Side-chain changes in a minibinder against the UPF0102 protein DHW14_08220

The starting design is a 66-residue helical minibinder that rests its second and third helices, and the loop between them, against the UPF0102 protein DHW14_08220 from Bacillota. All structures and outcomes described here come from computation, and none has been measured in the laboratory.

Target sequence: MVRAGKGGAGPGCARRGGRRDRPRGRAAGLGRVGEEAAARYLVGVGYRVIERNYRCRAGEIDLIALDGEVLCFIEVKARRTGAYGGGLEAVEGRKRARLRRAASWYLGRFGDRLPPCRCDVAEVWLDPEGRPERVTLVRNAF

Starting binder sequence: NWAVELLKRLVEETGGNYSEAVRRAIREIARRGSDDDSVAEFFGRLLKAQNNPEFLKRFVEEVLSQ

Here is the predicted structure of the unmutated complex.
Amino acid sequence: MVRAGKGGAGPGCARRGGRRDRPRGRAAGLGRVGEEAAARYLVGVGYRVIERNYRCRAGEIDLIALDGEVLCFIEVKARRTGAYGGGLEAVEGRKRARLRRAASWYLGRFGDRLPPCRCDVAEVWLDPEGRPERVTLVRNAF
Amino acid sequence: NWAVELLKRLVEETGGNYSEAVRRAIREIARRGSDDDSVAEFFGRLLKAQNNPEFLKRFVEEVLSQ
Repeated sequence: MVRAGKGGAGPGCARRGGRRDRPRGRAAGLGRVGEEAAARYLVGVGYRVIERNYRCRAGEIDLIALDGEVLCFIEVKARRTGAYGGGLEAVEGRKRARLRRAASWYLGRFGDRLPPCRCDVAEVWLDPEGRPERVTLVRNAF
Repeated sequence: NWAVELLKRLVEETGGNYSEAVRRAIREIARRGSDDDSVAEFFGRLLKAQNNPEFLKRFVEEVLSQ
């Protein structure tokens, strides 16, 4: 059983709800099952997942993984057919901003020996019951 | 945005070596960390440029034209 991830993140990342069950922030579009589906897919295509749910003061990253020598910061997002909406785009923009901030903080641990890195998206496609059906990967997505 | 000015300076310091300038900019922003959204967005574009030579050229030239 995979625990609700609080990786090696700094303080301030676990503020939602305050309950001991899983964090609420992922329930709206993607839960632990969806994130696990993304992680499993990444391993299946050759990535090595090194951290889940990294959080720091400035933001958070769903998955951090290696694609060979390239360190990948991975946004996991739910996909459904054909939706347009400014509100959805704004929510995705804020999530990506949090990821980019967290990536800048995560990379500080490498000092002068920064690995090549990029940001990928793992799109988790949901069936009508909201269960993960398949995953697609967009490399260097943003 | 201090990261934009940082990249411009690094392009000059590296004698127009865009790859090296971007690499140095990433290193400096990571050293400081950033809570600022505009810096974070710029950082993401630097990361994308690191792995995409055509994007690198367009991105740096766009920044220099500001």

The binder's second helix places Ile26, Arg27 and Ala30 against target Leu114, Asp112 and Leu107, respectively. In the binder's loop, the Ser34 backbone hydrogen-bonds to target Ser104 and Trp105, and Asp35 to Trp105. The third helix follows a target helix, with Asp37, Ala40 and Phe43 meeting the stretch from Arg100 to Leu107. Farther along, binder Leu47 touches target Phe73, while Gln50 and Asn51 hydrogen-bond to the backbone of target Cys117. Each round alters the parent, meaning the best design so far, and is judged against it.

The first round changes arginine 31 to lysine and lysine 48 to tyrosine, and the modelled interaction gets stronger. On the second helix, Arg31 has no steady partner, whereas Lys31 forms a salt bridge with target Asp112. On the third, Lys48 only grazes the target, whereas Tyr48 packs on its Asn140 and Phe142, although binder Gln50 loses its hydrogen bond. Either the charge pair or the aromatic packing could account for the gain, and both changes are carried forward.

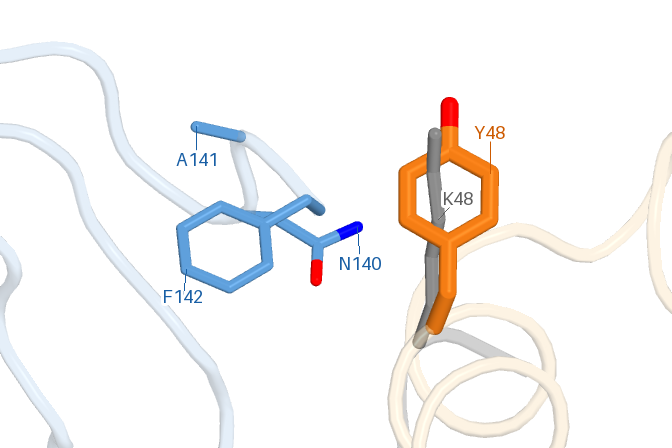
Lysine 48 to tyrosine beside target Asn140, Ala141 and Phe142, with the old side chain gray, the new one orange and target residues blue. Dashes in these pictures mark polar contacts in a single prediction; a bond that most other predictions lack is treated as absent in the text.

Changing aspartate 35 to glutamate weakens the modelled interaction. The longer loop side chain reaches target Arg57 and Ala58, making a salt bridge with the former, but gives up the hydrogen bond to Trp105. Binder Ser34 also loses its bond to target Ser104. The new charge pair apparently does not repay the disturbance to the loop, and the parent stays.

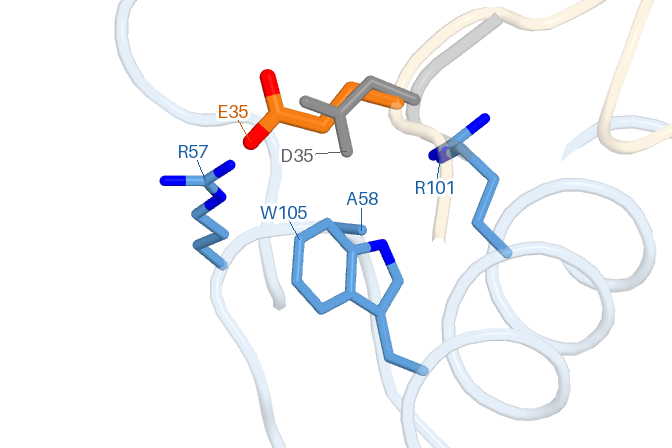
Aspartate 35 to glutamate, with target Arg57, Ala58, Arg101 and Trp105.

With aspartate 37 changed to tyrosine, the modelled interface deteriorates sharply. The ring packs on target Arg101 but cannot replace the salt bridge that the carboxylate makes there. The binder's loop also loses bonds to target Ser104 and Trp105, which suggests that the short acid helps position its neighbours.

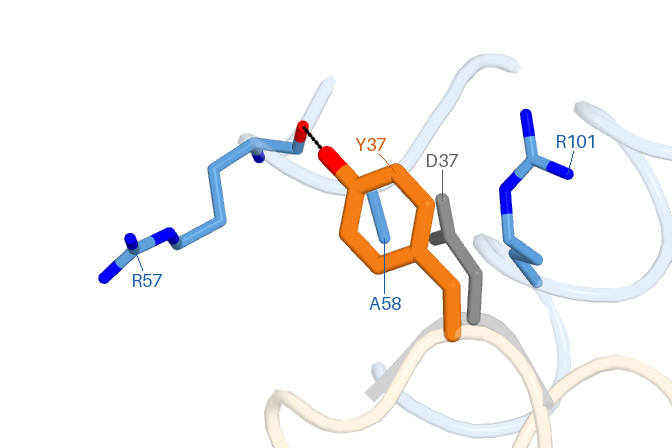
Aspartate 37 to tyrosine near target Arg57, Ala58 and Arg101, with the old binder laid onto the new pose.

Phenylalanine 43 to valine is predicted to destabilize the complex severely. In the parent, this third-helix ring lies on target Ala103, Ser104 and Leu107; with valine, the binder cannot be placed reliably. The small, branched side chain probably leaves that surface uncovered.

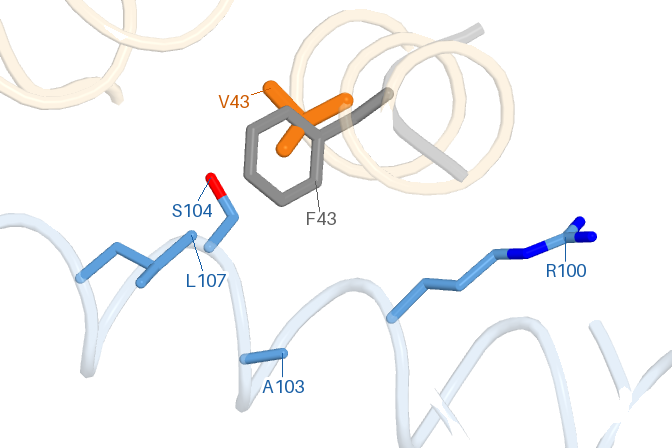
Phenylalanine 43 to valine, with target Arg100, Ala103, Ser104 and Leu107.

The next round pairs isoleucine 26 to aspartate with glutamine 50 to leucine, and the modelled interaction gets much weaker. No dependable arrangement of the complex emerges. Ile26 packs on target Leu114 in the parent, while Gln50 only brushes Cys117. A charge against leucine is a plausible cause, but the two changes are not separated.

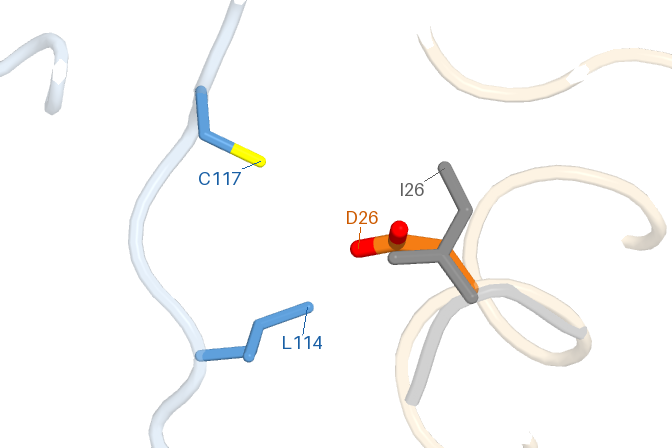
Isoleucine 26 to aspartate near target Leu114 and Cys117, with the variant laid onto the parent's pose.

When lysine 31 becomes asparagine and aspartate 37 becomes arginine, the modelled interface deteriorates greatly. The binder's placement is again uncertain. The parent's salt bridges to target Asp112 and Arg101 depend on these residues, and Arg37 would set a positive charge against another. Either change could be responsible.

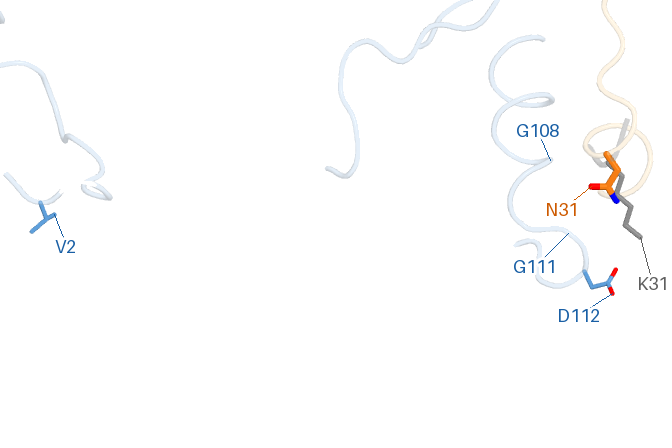
Lysine 31 to asparagine, with target Val2, Gly108, Gly111 and Asp112.

Leucine 47 to alanine makes the modelled interaction far weaker. The parent's leucine makes only glancing contact with target Cys117 and Cys119, yet without it no trustworthy pose is found. Those contacts hardly explain so large a loss; the side chain may fill space at the interface or support the binder's third helix.

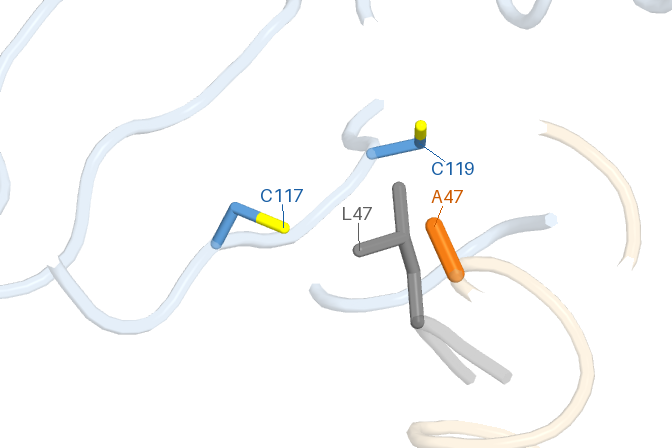
Leucine 47 to alanine, with target Cys117 and Cys119.

Leucine 47 to isoleucine is predicted to stabilize the complex. Where leucine skims the target strand, isoleucine packs on its Cys117 and Arg118. The two side chains are the same size, so branching nearer the backbone presumably fits this surface better. Ile47 joins the parent.

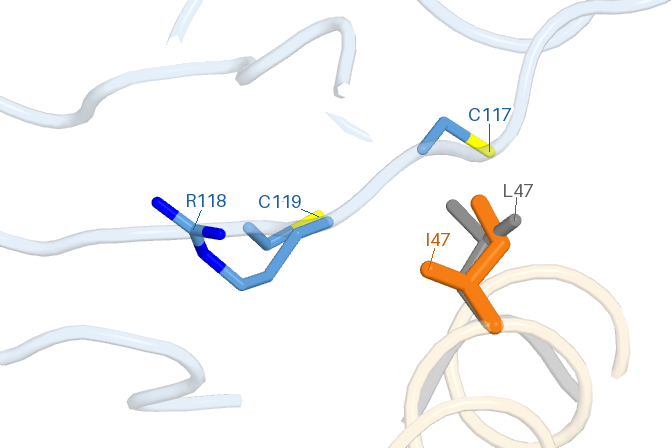
Leucine 47 to isoleucine, with target Cys117, Arg118 and Cys119.

Changing isoleucine 26 to methionine together with aspartate 37 to glutamate gives a weaker modelled interaction. Met26 keeps the packing on target Leu114, but Glu37 scarcely reaches Arg101 and makes no salt bridge. Binder Lys31 and Ile47 gain some packing, while the loop loses bonds to target Ser104 and Trp105. Length as well as charge may matter at position 37, though the glutamate is not tested alone.

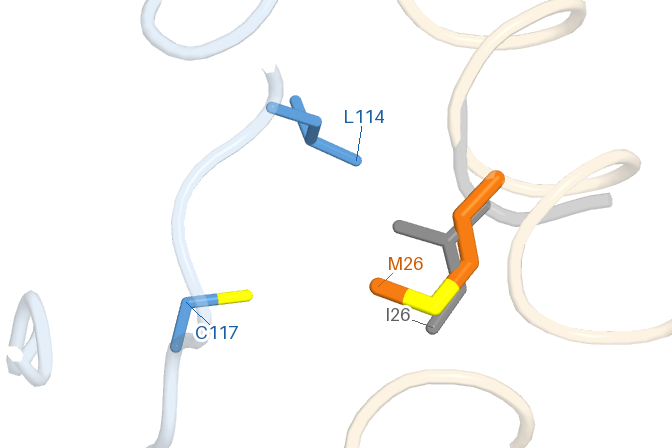
Isoleucine 26 to methionine, with target Leu114 and Cys117.

Glycine 33 to arginine, combined with aspartate 35 to tryptophan, is predicted to destabilize the complex considerably. Arg33 packs on target Trp105, which glycine only grazes, and Trp35 trades the aspartate's hydrogen bond for packing on target Ser104. Binder Ser34 loses its backbone bonds to both, and Ala40 leaves target Arg100. Together, the bulky residues seem to displace the loop.

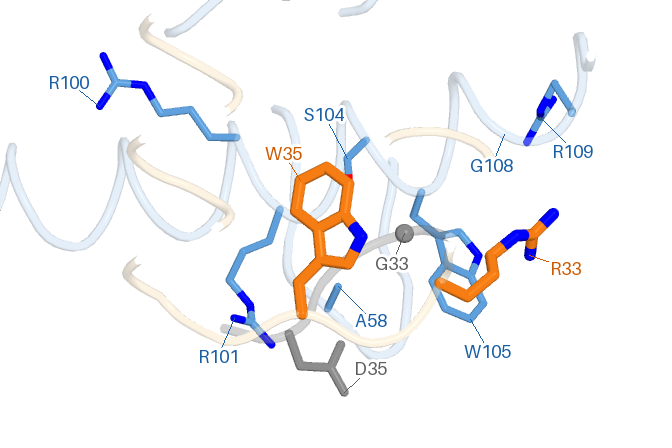
Glycine 33 to arginine and aspartate 35 to tryptophan, with target residues including Arg101, Ser104 and Trp105.

The modelled interface deteriorates markedly when aspartate 35 becomes proline and tyrosine 48 returns to lysine. Pro35 packs on target Arg101 and Ser104, but the loop's hydrogen bonds to Ser104 and Trp105 disappear, perhaps because proline constrains the backbone. Lys48 retains contact with target Phe142 but no longer packs on Asn140. Binder Gln50 regains its bond to target Cys117, evidently without making up for these losses.

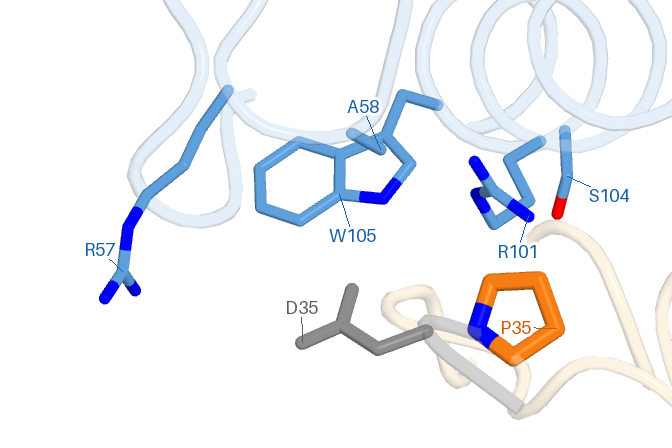
Aspartate 35 to proline, with target Arg57, Ala58, Arg101, Ser104 and Trp105.

After alanine 30 is changed to isoleucine and asparagine 51 to serine, the modelled interaction is much weaker. Ile30 reaches target Leu114 as well as Leu107, but binder Ile26 loses Leu114 and Lys31 loses its salt bridge, as though the second helix were crowded outward. At the end of the third helix, Asn51 hydrogen-bonds to the Cys117 backbone and to Asn140 of the target and packs on Arg118, whereas the shorter serine merely brushes Asn140. Both changes may contribute.

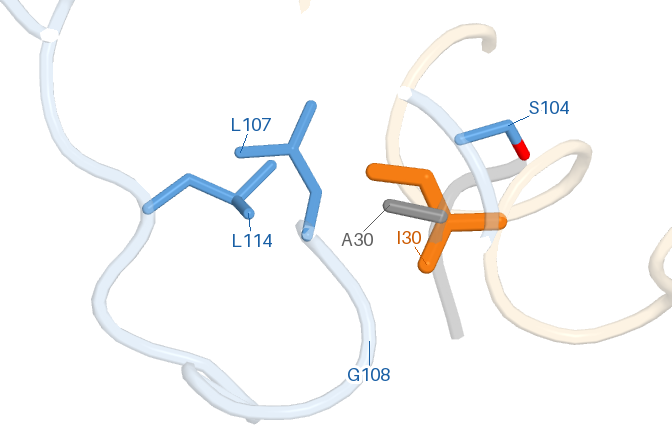
Alanine 30 to isoleucine, with target Ser104, Leu107, Gly108 and Leu114.

Returning isoleucine 47 to leucine while changing tyrosine 48 to glutamine is predicted to destabilize the complex substantially. Leu47 falls back to light contact with the target strand. Gln48 still packs on target Phe142 and makes a backbone hydrogen bond to Asn140, so the contacts explain the size of the loss poorly. Leucine is already known to fare worse than isoleucine here, and losing the aromatic ring may add to that cost.

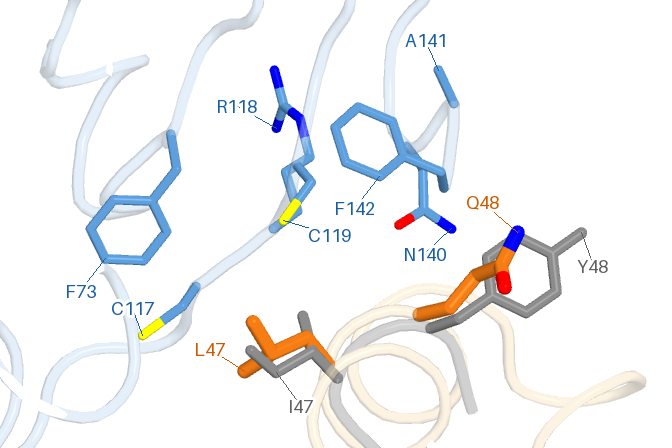
Isoleucine 47 to leucine and tyrosine 48 to glutamine, with target residues including Cys117, Arg118, Asn140 and Phe142.

With phenylalanine 43 changed to tyrosine and tyrosine 48 to isoleucine, the modelled interface deteriorates severely. The binder has no reliable placement. The added hydroxyl may fit badly where Phe43 meets target Ala103, Ser104 and Leu107, and isoleucine lacks the ring that lies on target Asn140 and Phe142, but neither effect is isolated.

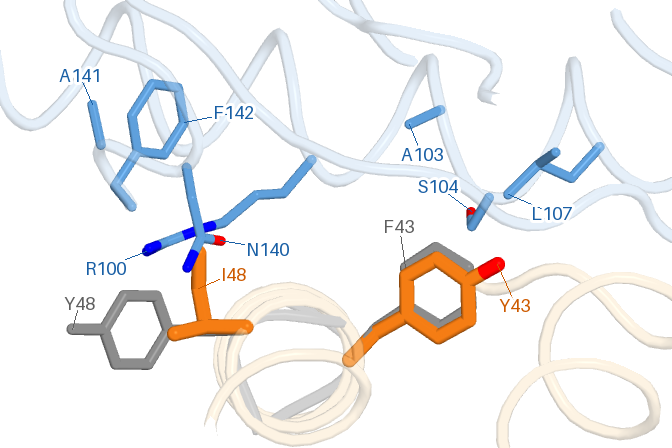
Phenylalanine 43 to tyrosine and tyrosine 48 to isoleucine, laid onto the parent's pose, with target residues including Ser104, Leu107, Asn140 and Phe142.

Isoleucine 26 to methionine, now with phenylalanine 43 to leucine, weakens the modelled interaction. Met26 again packs on target Leu114, while Leu43 keeps contact with Ser104 but loses Ala103 and Leu107. As with valine, an aliphatic side chain seems to cover too little here, although the methionine's share is unknown.

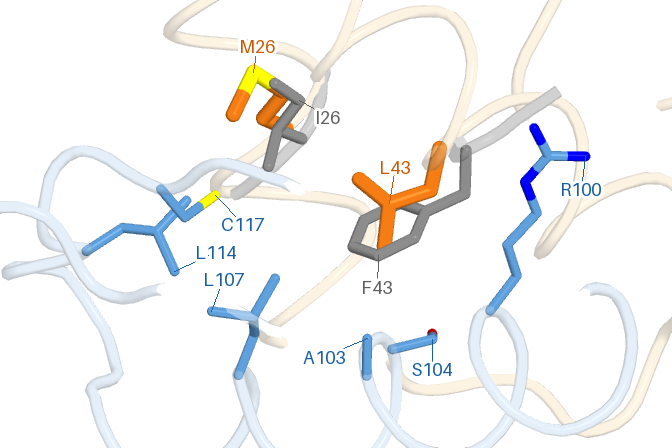
Phenylalanine 43 to leucine and isoleucine 26 to methionine, with target residues including Ala103, Ser104, Leu107 and Leu114.

When isoleucine 26 to methionine is combined with glycine 33 to tyrosine, the modelled interface improves. Met26 stays on target Leu114. Tyr33, in place of a glycine that hardly meets the target, packs on Trp105 and Gly108, hydrogen-bonds through its own backbone to Trp105, and also bonds to the Gly108 backbone. Binder Arg27, Lys31 and Ile47 gain packing, while Ser34 loses its bond to target Ser104, Asp35 its bond to Trp105, and Phe43 its contact with Ala103. Those same losses occur in weaker variants, so they do not decide an outcome by themselves. The tyrosine's new contacts make it the likelier source of the gain, but it is never tested alone, and both changes are kept.

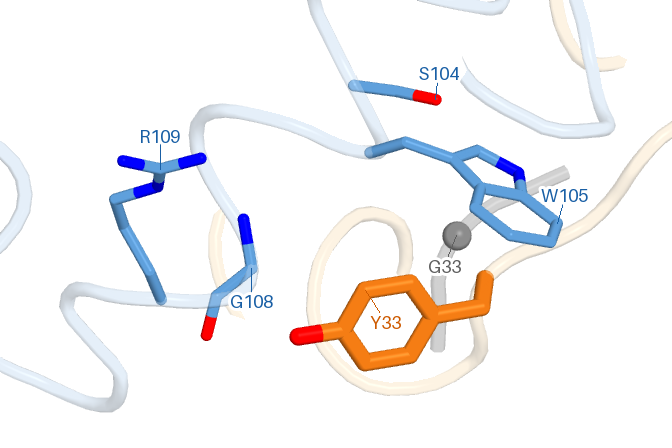
Glycine 33 to tyrosine, with target Ser104, Trp105, Gly108 and Arg109.

This design, carrying Met26, Lys31, Tyr33, Ile47 and Tyr48, is the best of the series. Its modelled interaction is far stronger than that of the starting design, and its interface is predicted with confidence.

Final binder sequence: NWAVELLKRLVEETGGNYSEAVRRAMREIAKRYSDDDSVAEFFGRLIYAQNNPEFLKRFVEEVLSQ

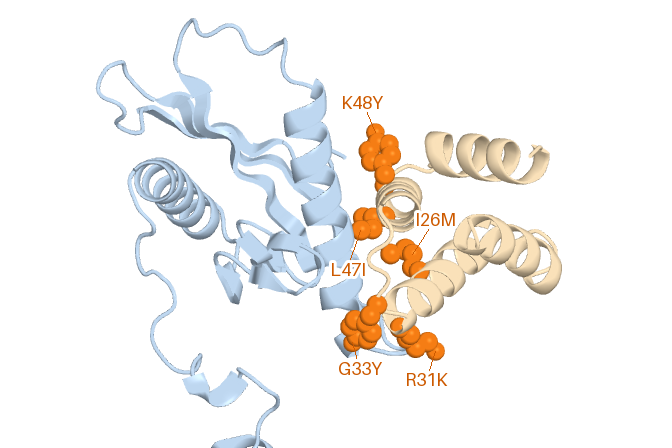
The whole final complex, with the target pale blue, the binder pale orange and the side chains that differ from the start as orange spheres.

For this target, the predictions favor a nonpolar centre flanked by well-placed polar groups. The clearest preferences are for binder Phe43 against target Ser104 and Leu107, Ile47 against the strand from Cys117 to Cys119, and the short acid Asp37 opposite Arg101. Evidence from paired changes also supports a hydrophobic residue at binder position 26 against target Leu114, a small one at 30 against Leu107, lysine at 31 facing Asp112, tyrosine at 33 over Trp105 and Gly108, tyrosine at 48 on Phe142, and asparagine at 51 bonding to Cys117 and Asn140. In the loop, every replacement of Asp35 appears in a weaker modelled complex, and Ser34 keeps its backbone bond to target Trp105 in every parent. The predictions argue against shrinking positions 43 or 47, removing the charge at 37, or lengthening the side chain at 35, even where a replacement offers a new contact of its own.